Researcher: The target is a mechanosensitive ion channel family protein from Paraburkholderia, possibly just one domain of it.
Target sequence: MINYSSGGTQRIEVEVELAERKDVDAAIGELKKLIADDPRVLSGATLAPVVTVAGYPDDGGATLRIAAWVRTPDVPLAGGDLQAHAQAALEQAGCPVAA
Starting minibinder: ESWLERSRRRYKAAAPELSAEDAEHNLRSLPRIFRFWLKLARRSPRNRRLAREYVEEIREALEERVRVERAREAAASQ

The two are predicted to dock like this:
């Protein structure tokens, strides 16, 4: 293992809220595609990104969580962008997001 | 405010605070970020045009940050 501490990696998590829980399976598929294309998101065997259902709030929607690894210099921009990109991708796919 | 405008704002706020190394990191990755934005904006000709404009604004800000910080480092090593 060569010294990567100067440009190391960090785990980020973002959540997106689906308006309708019937869309969960489609939304997970769309988020996985988005993440695979995100140039900041690392995809090694020990650094694989994950999309999960974090919960089912009482309003009838669903909370999805994205966990991903990025290089430390990308941390200031990656979380906000990932959340915004995820919301845009879900809306474009017909999976409306909750406010 | 669109996802693209929010990304532009994040970059513009971050650029003047980055180290030279981190600004160069972002410059190297920016072409891949741009291609990703074009994919995400594929159904919006307006957003594809804005992505081109915003990438140039961001490039200029990052390049200026690198220039300023490298000059400070060179002066400090005299």
């Amino acid at each position: 293992m060569i010294n990567y501490s100067s440009g190391g990696t960090q785990r980020i998590e973002v959540e997106v809220e689906l308006a309708e829980r019937k869309d969960v399976d489609a939304a997970i598929g769309e988020l996985k595609k988005l993440i695979a294309d995100d140039p900041r998101v690392l995809s090694g065997a020990t650094l694989a990104p994950v999309v999960t259902v974090a919960g089912y709030p009482d309003d009838g929607g669903a909370t999805l969580r994205i966990a991903a690894w990025v290089r430390t210099p990308d941390v200031p921009l990656a979380g906000g962008d990932l959340q915004a990109h995820a919301q845009a991708a879900l809306e474009q796919a017909g999976c409306p997001v909750a406010a | 405010e669109s996802w693209l405008e929010r990304s532009r704002r994040r970059y513009k706020a971050a650029a003047p605070e980055l180290s030279a190394e981190d600004a160069e990191h972002n410059l190297r990755s920016l072409p891949r970020i741009f291609r990703f934005w074009l994919k995400l904006a594929r159904r919006s000709p307006r957003n594809r045009r804005l992505a081109r404009e915003y990438v140039e604004e961001i490039r200029e800000a990052l390049e200026e940050r690198v220039r300023v910080e490298r000059a400070r480092e060179a002066a400090a090593s005299q």

Modeller: Every structure and every outcome here is computed, not measured: a prediction model builds each complex, and each mutation is judged by how the interface scores compare.

Researcher: Round one changes three binder residues: Ser7Ala/Arg10Glu on helix 1 and Ile33Phe on helix 2. True or false: the binder no longer binds the target as well as the parent sequence.

Modeller: True; it is predicted to bind far less well. In the parent sequence, Ser7 hydrogen-bonds to the target's Asp81, and Arg10 forms a salt bridge with that same aspartate. Ala7 loses the hydrogen bond, and Glu10 keeps only packing on Gly80. Phe33 swaps Pro39 for His85 while staying on Arg40. A likely reason is charge: Glu10 puts a negative group near a negative Asp81. The three changes came together, so their shares are unknown.

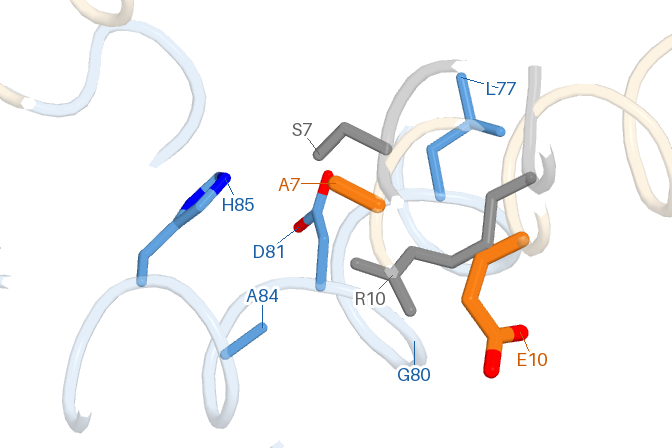
Ser7Ala/Arg10Glu beside the target's Gly80, Asp81 and His85, with the old side chains gray, the new ones orange and the target's residues blue. Each close-up shows one of several predicted models, with close polar atoms joined by dashes; some don't hold up in repeat predictions, and the text doesn't count them.

Researcher: Next is a single mutation in helix 2, His25Arg. Is it worth synthesizing if my goal is tighter binding?

Modeller: No, it probably binds much worse. His25 packs on the target's Pro73 and Asp74 and hydrogen-bonds to Asp74. Arg25 gains a salt bridge with Asp74 but gives up Pro73 and lies against the target's Arg71. Two positive charges side by side probably cost more than the salt bridge returns.

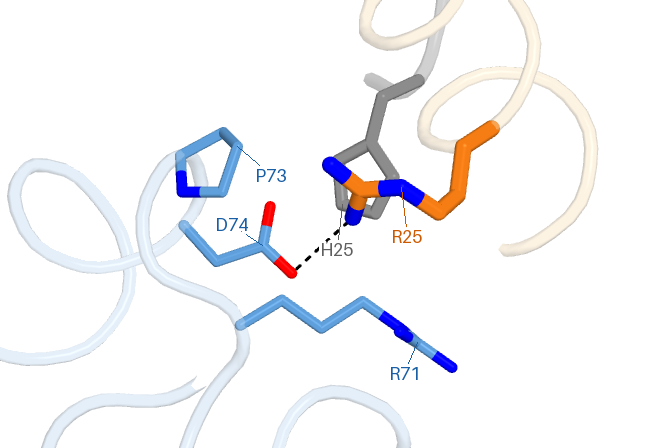
His25Arg near the target's Arg71, Pro73 and Asp74.

Researcher: I would like to ask about Ser7Val on helix 1 together with Phe36Leu on helix 2. Is the pair bad news for binding?

Modeller: No, it's good news: binding is predicted to improve, and both mutations carry forward into a new parent sequence. Val7 gives up the hydrogen bond to Asp81 and sits only loosely near Asp81, Ala84 and His85. Leu36 still packs on the target's Leu34, Asp37 and Asp38, but no longer on Pro39 or His85. Nearby, Trp37 now packs on His85, and Tyr11 hydrogen-bonds to Asp81, while Arg10 loses its salt bridge there. The smaller Leu36 may leave room for Trp37, but the pair was never split.

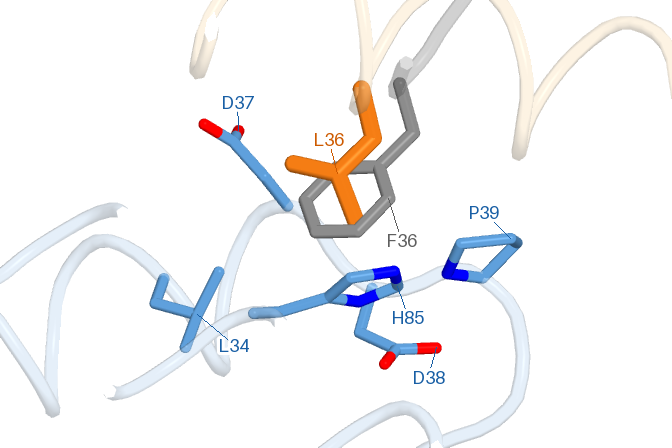
Phe36Leu against the target's Leu34, Asp37, Asp38, Pro39 and His85.

Researcher: From that parent sequence, take Tyr11Ile on helix 1, His25Met on helix 2 and Arg42His in the following loop. Tighter or looser binding?

Modeller: Looser, by a wide predicted margin. The model no longer settles on a reliable docked arrangement, so there are no new contacts to read. What is at stake is clear: Tyr11 hydrogen-bonds to the target's Arg40 and Asp81 and packs on Leu77, His25 holds Pro73 and Asp74, and Arg42 packs on Gln92. Isoleucine and methionine side chains cannot replace those hydrogen bonds, a plausible part of the loss.

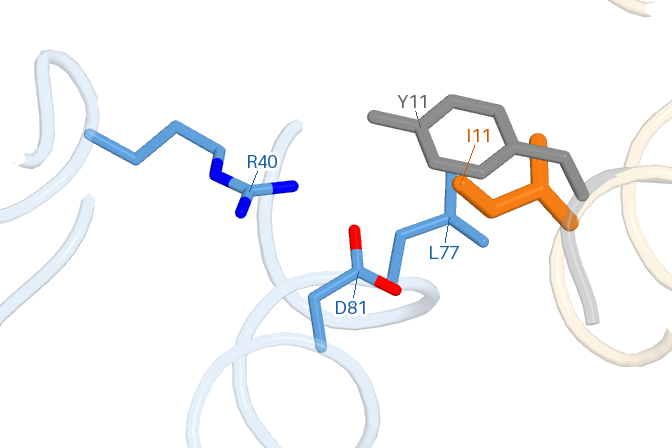
Tyr11Ile laid onto the parent pose, near the target's Arg40, Leu77 and Asp81.

Researcher: Is Trp3Phe/Leu18Tyr/Ala41Gln tolerated without loss of affinity? Those sit on helix 1, in the loop after it, and on helix 2.

Modeller: No, predicted affinity drops sharply. Yet Phe3 packs on the same target residues as Trp3: Ala84, His85 and Ala88. Tyr18 makes only loose contact with Pro73, Pro76 and Leu77, and Gln41 stays at the fringe of Gln92, as Ala41 did. Elsewhere, Tyr11 loses its hydrogen bond to Asp81 while Arg10 regains a salt bridge there. The contacts don't account for so large a fall, and the three mutations can't be separated.

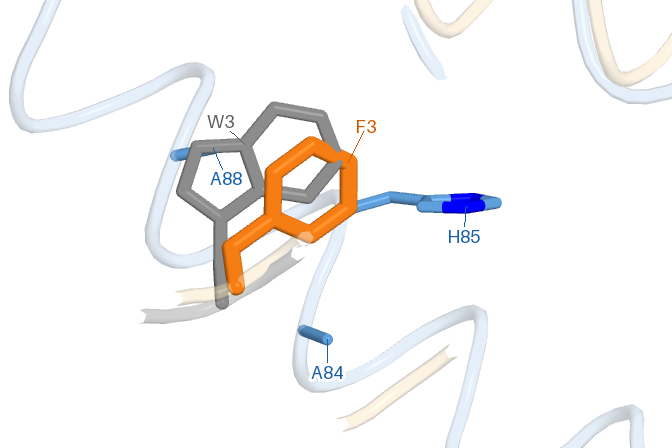
Trp3Phe against the target's Ala84, His85 and Ala88.

Researcher: Now Val66Ala, alone, on helix 3. Is it likely to make the binder stickier toward the target?

Modeller: No, it is likely far less sticky, and the docked arrangement becomes unreliable. Val66 has no steady contact with the target, so the interface offers no explanation. The lesson is that a residue away from the target can still matter to the prediction.

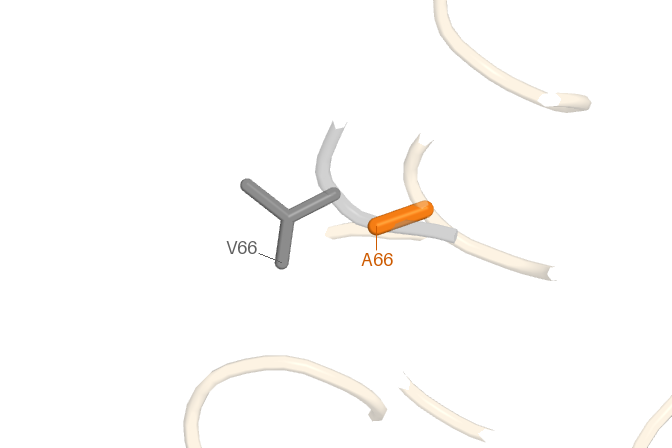
Val66Ala on helix 3, with no target residue close enough to be drawn.

Researcher: True or false: with Tyr11Leu on helix 1 and Ile33Phe/Leu36Pro on helix 2, the binder no longer binds as well as the parent sequence.

Modeller: True; it is predicted to bind far less well, again without a trustworthy pose. Tyr11 supplies hydrogen bonds to Arg40 and Asp81, Ile33 packs on Pro39 and Arg40, and Leu36 covers Leu34, Asp37 and Asp38. Proline tends to disrupt a helix, so Leu36Pro is a reasonable suspect, though the other two changes came with it.

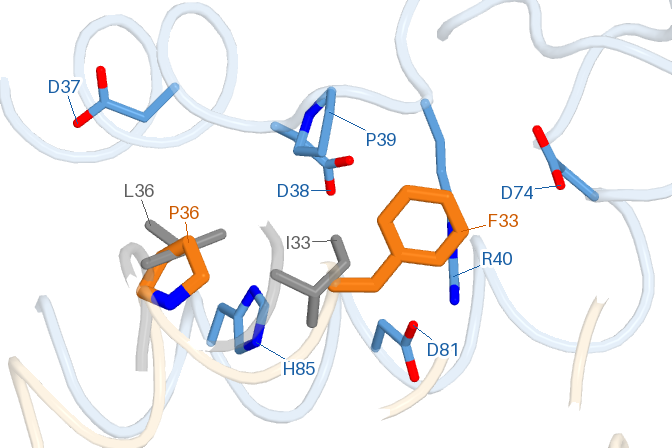
Ile33Phe/Leu36Pro near the target's Asp37, Asp38, Pro39, Arg40 and His85.

Researcher: Is the Arg6Lys variant, on helix 1, worth synthesizing if my goal is tighter binding?

Modeller: Probably not; predicted binding looks about unchanged. Arg6 hydrogen-bonds to the target's Gln87, and Lys6 does the same. Both side chains are long and positively charged, which likely explains the tie. The parent sequence keeps Arg6.

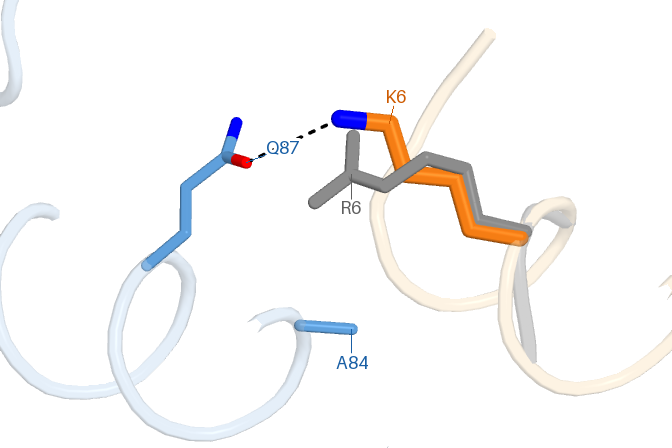
Arg6Lys beside the target's Ala84 and Gln87.

Researcher: I would like to ask whether Ser29Thr on helix 2 with Arg43Lys in the loop after it is bad news for binding.

Modeller: Neither good nor bad: the prediction is about level, and the parent sequence stays as it was. Residue 29 has no steady target contact before or after. Lys43 packs on Gln92, where Arg43 only grazes it, and Arg10 gains a salt bridge with Asp81. Both changes preserve the side chain's general character, which fits a small effect.

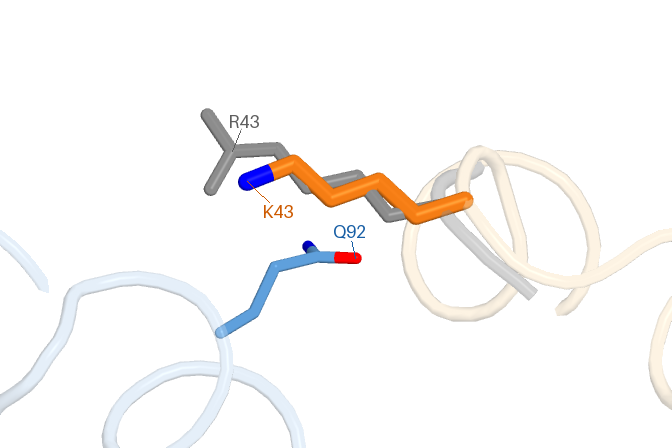
Arg43Lys beside the target's Gln92.

Researcher: Tighter or looser after Val7Ala/Tyr11Leu on helix 1 and Leu36Arg on helix 2?

Modeller: Looser, and by a lot, as modelled; no dependable pose survives. Val7 is only a light contact, but Tyr11 bonds to Arg40 and Asp81, and Leu36 packs on Leu34, Asp37 and Asp38. Arg36 might have been expected to like those aspartates, but it also brings a charge to greasy Leu34. Which change does the damage can't be told.

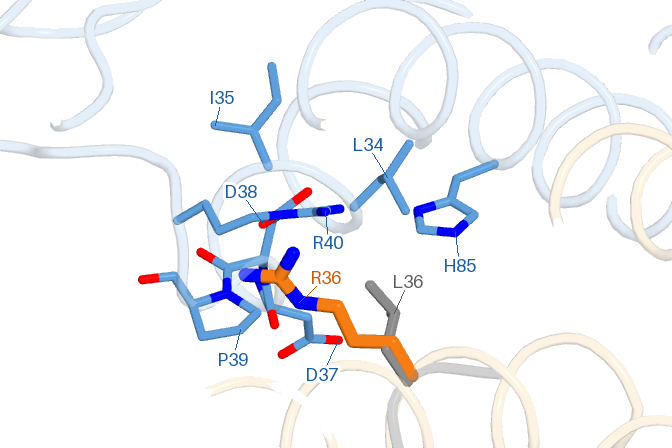
Leu36Arg laid onto the parent pose, near the target's Leu34, Asp37, Asp38 and Arg40.

Researcher: Is Arg10Gln/Tyr11Ala on helix 1, with Arg42Asn in the loop, tolerated without loss of affinity?

Modeller: No, the predicted loss is large, and the binder docks differently. Arg10 had packed on Gly80 and hydrogen-bonded to the backbone of Pro76; Gln10 now meets the target's Ile12 and the backbone of Glu13. Ala11 touches Pro76 instead of Leu77, Arg40 and Asp81, and Asn42 has no steady contact. Alanine is too small and nonpolar to do tyrosine's job, which may help explain the shift.

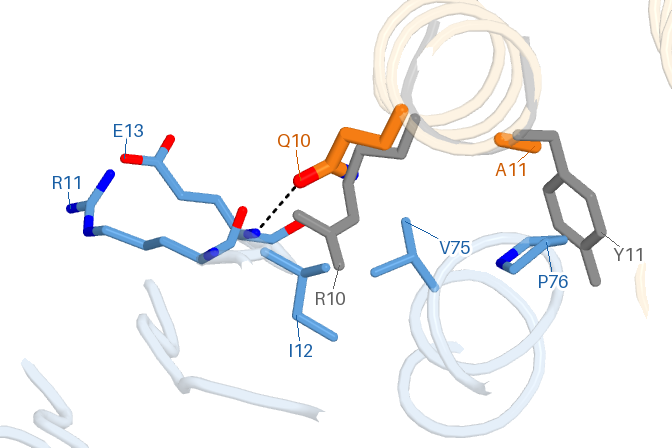
Arg10Gln/Tyr11Ala in the new pose, with the old binder laid over it, near the target's Ile12, Glu13 and Pro76.

Researcher: Is Leu40Arg/Ala41Asn on helix 2, plus Arg42Val in the loop, likely to make the binder stickier?

Modeller: No, it is likely much less sticky, with no reliable pose. Leu40 packs on the target's Leu34, His85, Ala88 and Ala89, Ala41 sits at the edge of Gln92, and Arg42 packs on Gln92. Placing a charged arginine in that largely nonpolar pocket is the likeliest problem, though not an isolated one.

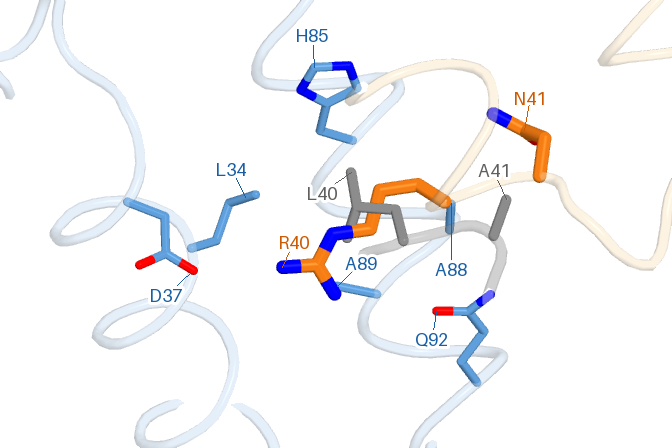
Leu40Arg/Ala41Asn near the target's Leu34, His85, Ala88, Ala89 and Gln92.

Researcher: True or false: Trp3Phe/Tyr11Leu on helix 1 with Ile33Phe on helix 2 binds less well than the parent sequence.

Modeller: True; it is predicted to bind less well. Phe3 again keeps Ala84, His85 and Ala88, and Phe33 adds His85 to Pro39 and Arg40. Leu11, however, only skims Arg40, Leu77 and Asp81, and His25 loses its packing on Pro73 and Asp74. Leucine's inability to hydrogen-bond through its side chain probably contributes.

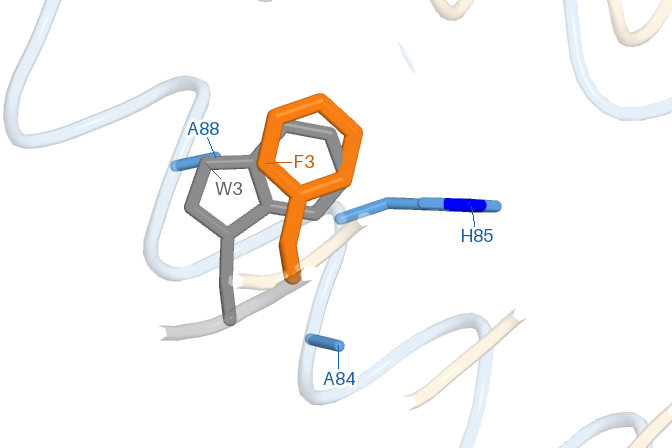
Trp3Phe, from the triple variant, against the target's Ala84, His85 and Ala88.

Researcher: Trp3Leu, by itself on helix 1: worth synthesizing for tighter binding?

Modeller: No, it probably binds much worse. Leu3 still packs on Ala84 and Ala88 but loses His85. Here the mutation stands alone, so the loss is its own; leucine is smaller than tryptophan and lacks its aromatic ring, which likely leaves this patch poorly covered.

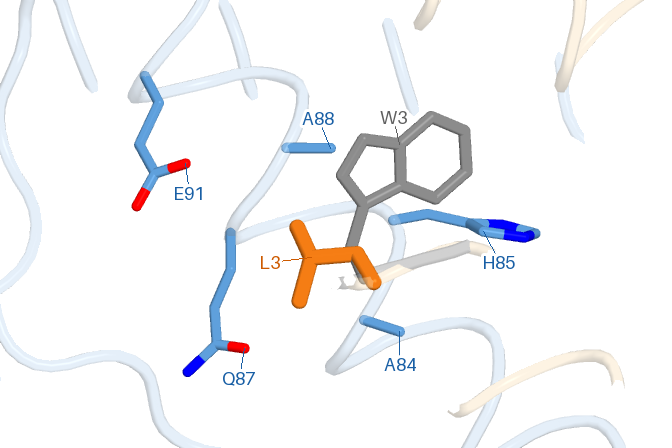
Trp3Leu beside the target's Ala84, His85 and Ala88.

Researcher: I would like to ask whether Ile33Trp/Trp37His, both on helix 2, is bad news for binding.

Modeller: Yes, it's bad news: binding is predicted to be worse. Trp33 reaches further, packing on Pro39, Arg40, Asp81 and His85. His37 keeps the hydrogen bond to His85 but loses the packing, and Tyr11 loses its bonds to Arg40 and Asp81. The bulk of Trp33 may crowd its neighbors, but the pair was not separated.

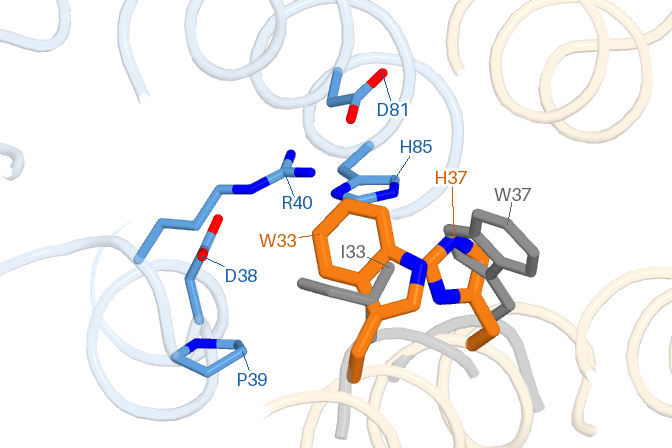
Ile33Trp/Trp37His near the target's Pro39, Arg40, Asp81 and His85.

Researcher: Tighter or looser after Tyr11Trp/Ala13Glu on helix 1 and Tyr54Gln on helix 3?

Modeller: Tighter, according to the prediction, and all three mutations carry forward into a new parent sequence. Trp11 drops the hydrogen bond to Arg40 but keeps the one to Asp81, and it packs on both Leu77 and Asp81. Residues 13 and 54 have no steady target contact before or after. Trp11's larger aromatic surface is the likeliest contributor, but no variant tests it alone.

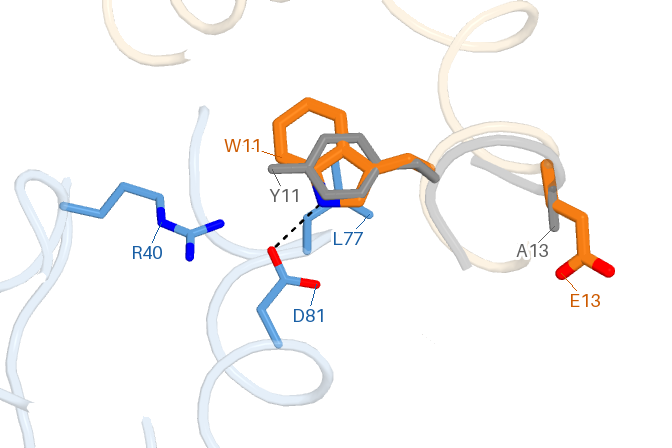
Tyr11Trp/Ala13Glu near the target's Arg40, Leu77 and Asp81.

Researcher: Is Val7His on helix 1 with Arg42His in the loop tolerated without loss of affinity?

Modeller: No, much of the predicted affinity is lost. That is surprising on contacts alone: His7 hydrogen-bonds to and packs on Asp81 and His85, which Val7 only brushes, and His42 hydrogen-bonds to Gln92. The contacts don't explain the fall. More bonds in a model need not mean a better binder.

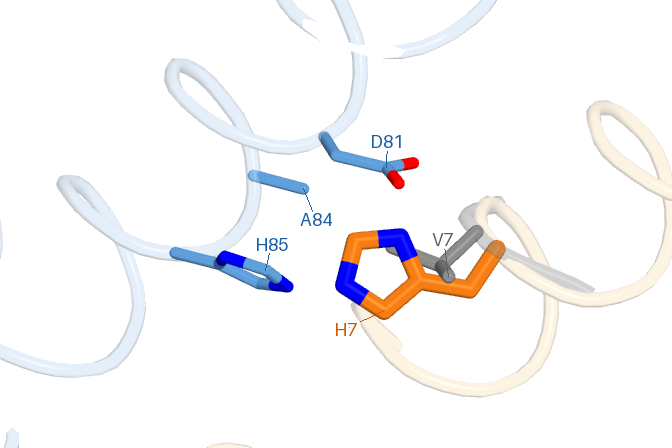
Val7His near the target's Asp81, Ala84 and His85.

Researcher: Is Leu18Met, alone in the loop after helix 1, likely to make the binder stickier?

Modeller: Yes, likely stickier, and Met18 joins the parent sequence. Leu18 has no steady target contact, while Met18 just reaches Leu77. Methionine's longer, flexible nonpolar chain suits a leucine neighbor, though so light a touch explains the gain only in part.

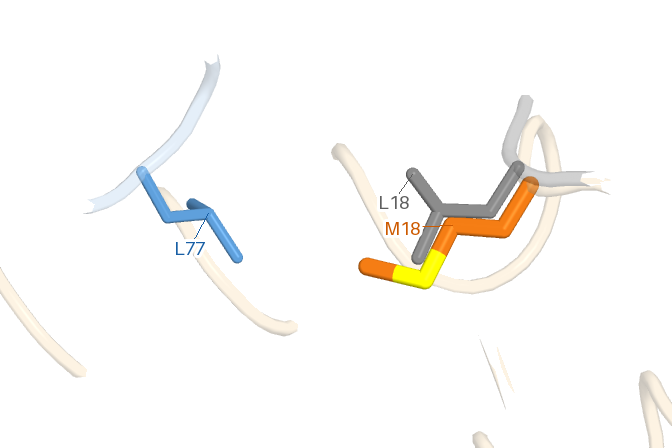
Leu18Met near the target's Leu77.

Researcher: True or false: Ser29Ala/Ile33Leu/Leu40Met, all on helix 2, binds less well than the parent sequence.

Modeller: True; it is predicted to bind far less well. Ala29 loses a faint contact with Pro39, and Leu33 keeps Pro39 and Arg40. Met40 holds His85 and gains a hydrogen bond from its own backbone to Gln92, but loses Leu34, Ala88 and Ala89. That lost nonpolar packing is a plausible cause, though the mutations came together.

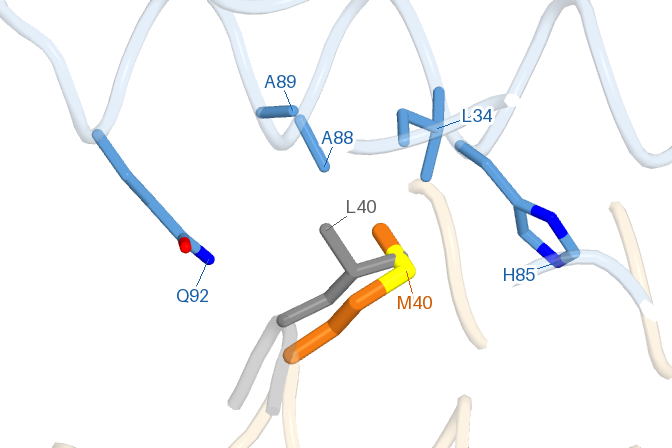
Leu40Met near the target's Leu34, His85, Ala88, Ala89 and Gln92.

Researcher: Which sequence stands as the best overall?

Modeller: The parent sequence with Met18. Relative to the start it carries Ser7Val, Tyr11Trp, Ala13Glu, Leu18Met, Phe36Leu and Tyr54Gln, and it is predicted to bind far better.
Final minibinder: ESWLERVRRRWKEAAPEMSAEDAEHNLRSLPRIFRLWLKLARRSPRNRRLAREQVEEIREALEERVRVERAREAAASQ

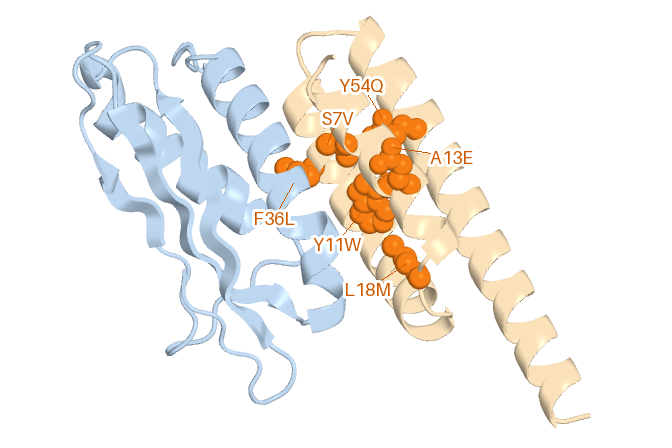
The whole final complex, target pale blue and binder pale orange, with the side chains that differ from the start as orange spheres.

Researcher: What does this target want from a binder?

Modeller: The predictions favor two helices with a nonpolar core and selective polar contacts. On helix 1, keep tryptophan at 3 over Ala84, His85 and Ala88; leucine alone fails there, and phenylalanine appears only in losing combinations. Position 11 favors an aromatic that can hydrogen-bond to Asp81 and cover Leu77: tryptophan looks best, while isoleucine, leucine and alanine appear only in losing sets. Position 6 needs a long positive side chain for Gln87.

On helix 2, keep His25 by Pro73 and Asp74, since arginine there meets Arg71. Leucines suit 36 and 40, against Leu34 and the Ala88/Ala89 patch; avoid charge at either and proline at 36, though those warnings come from combinations. Isoleucine at 33 has outlasted every set that replaced it. Lys39, never varied, pairs with Asp37. At 10, avoid a negative charge near Asp81, again with the doubt of a shared round.

Finally, leave Val66 alone despite its distance from the target, and don't judge a mutation by counting its new contacts.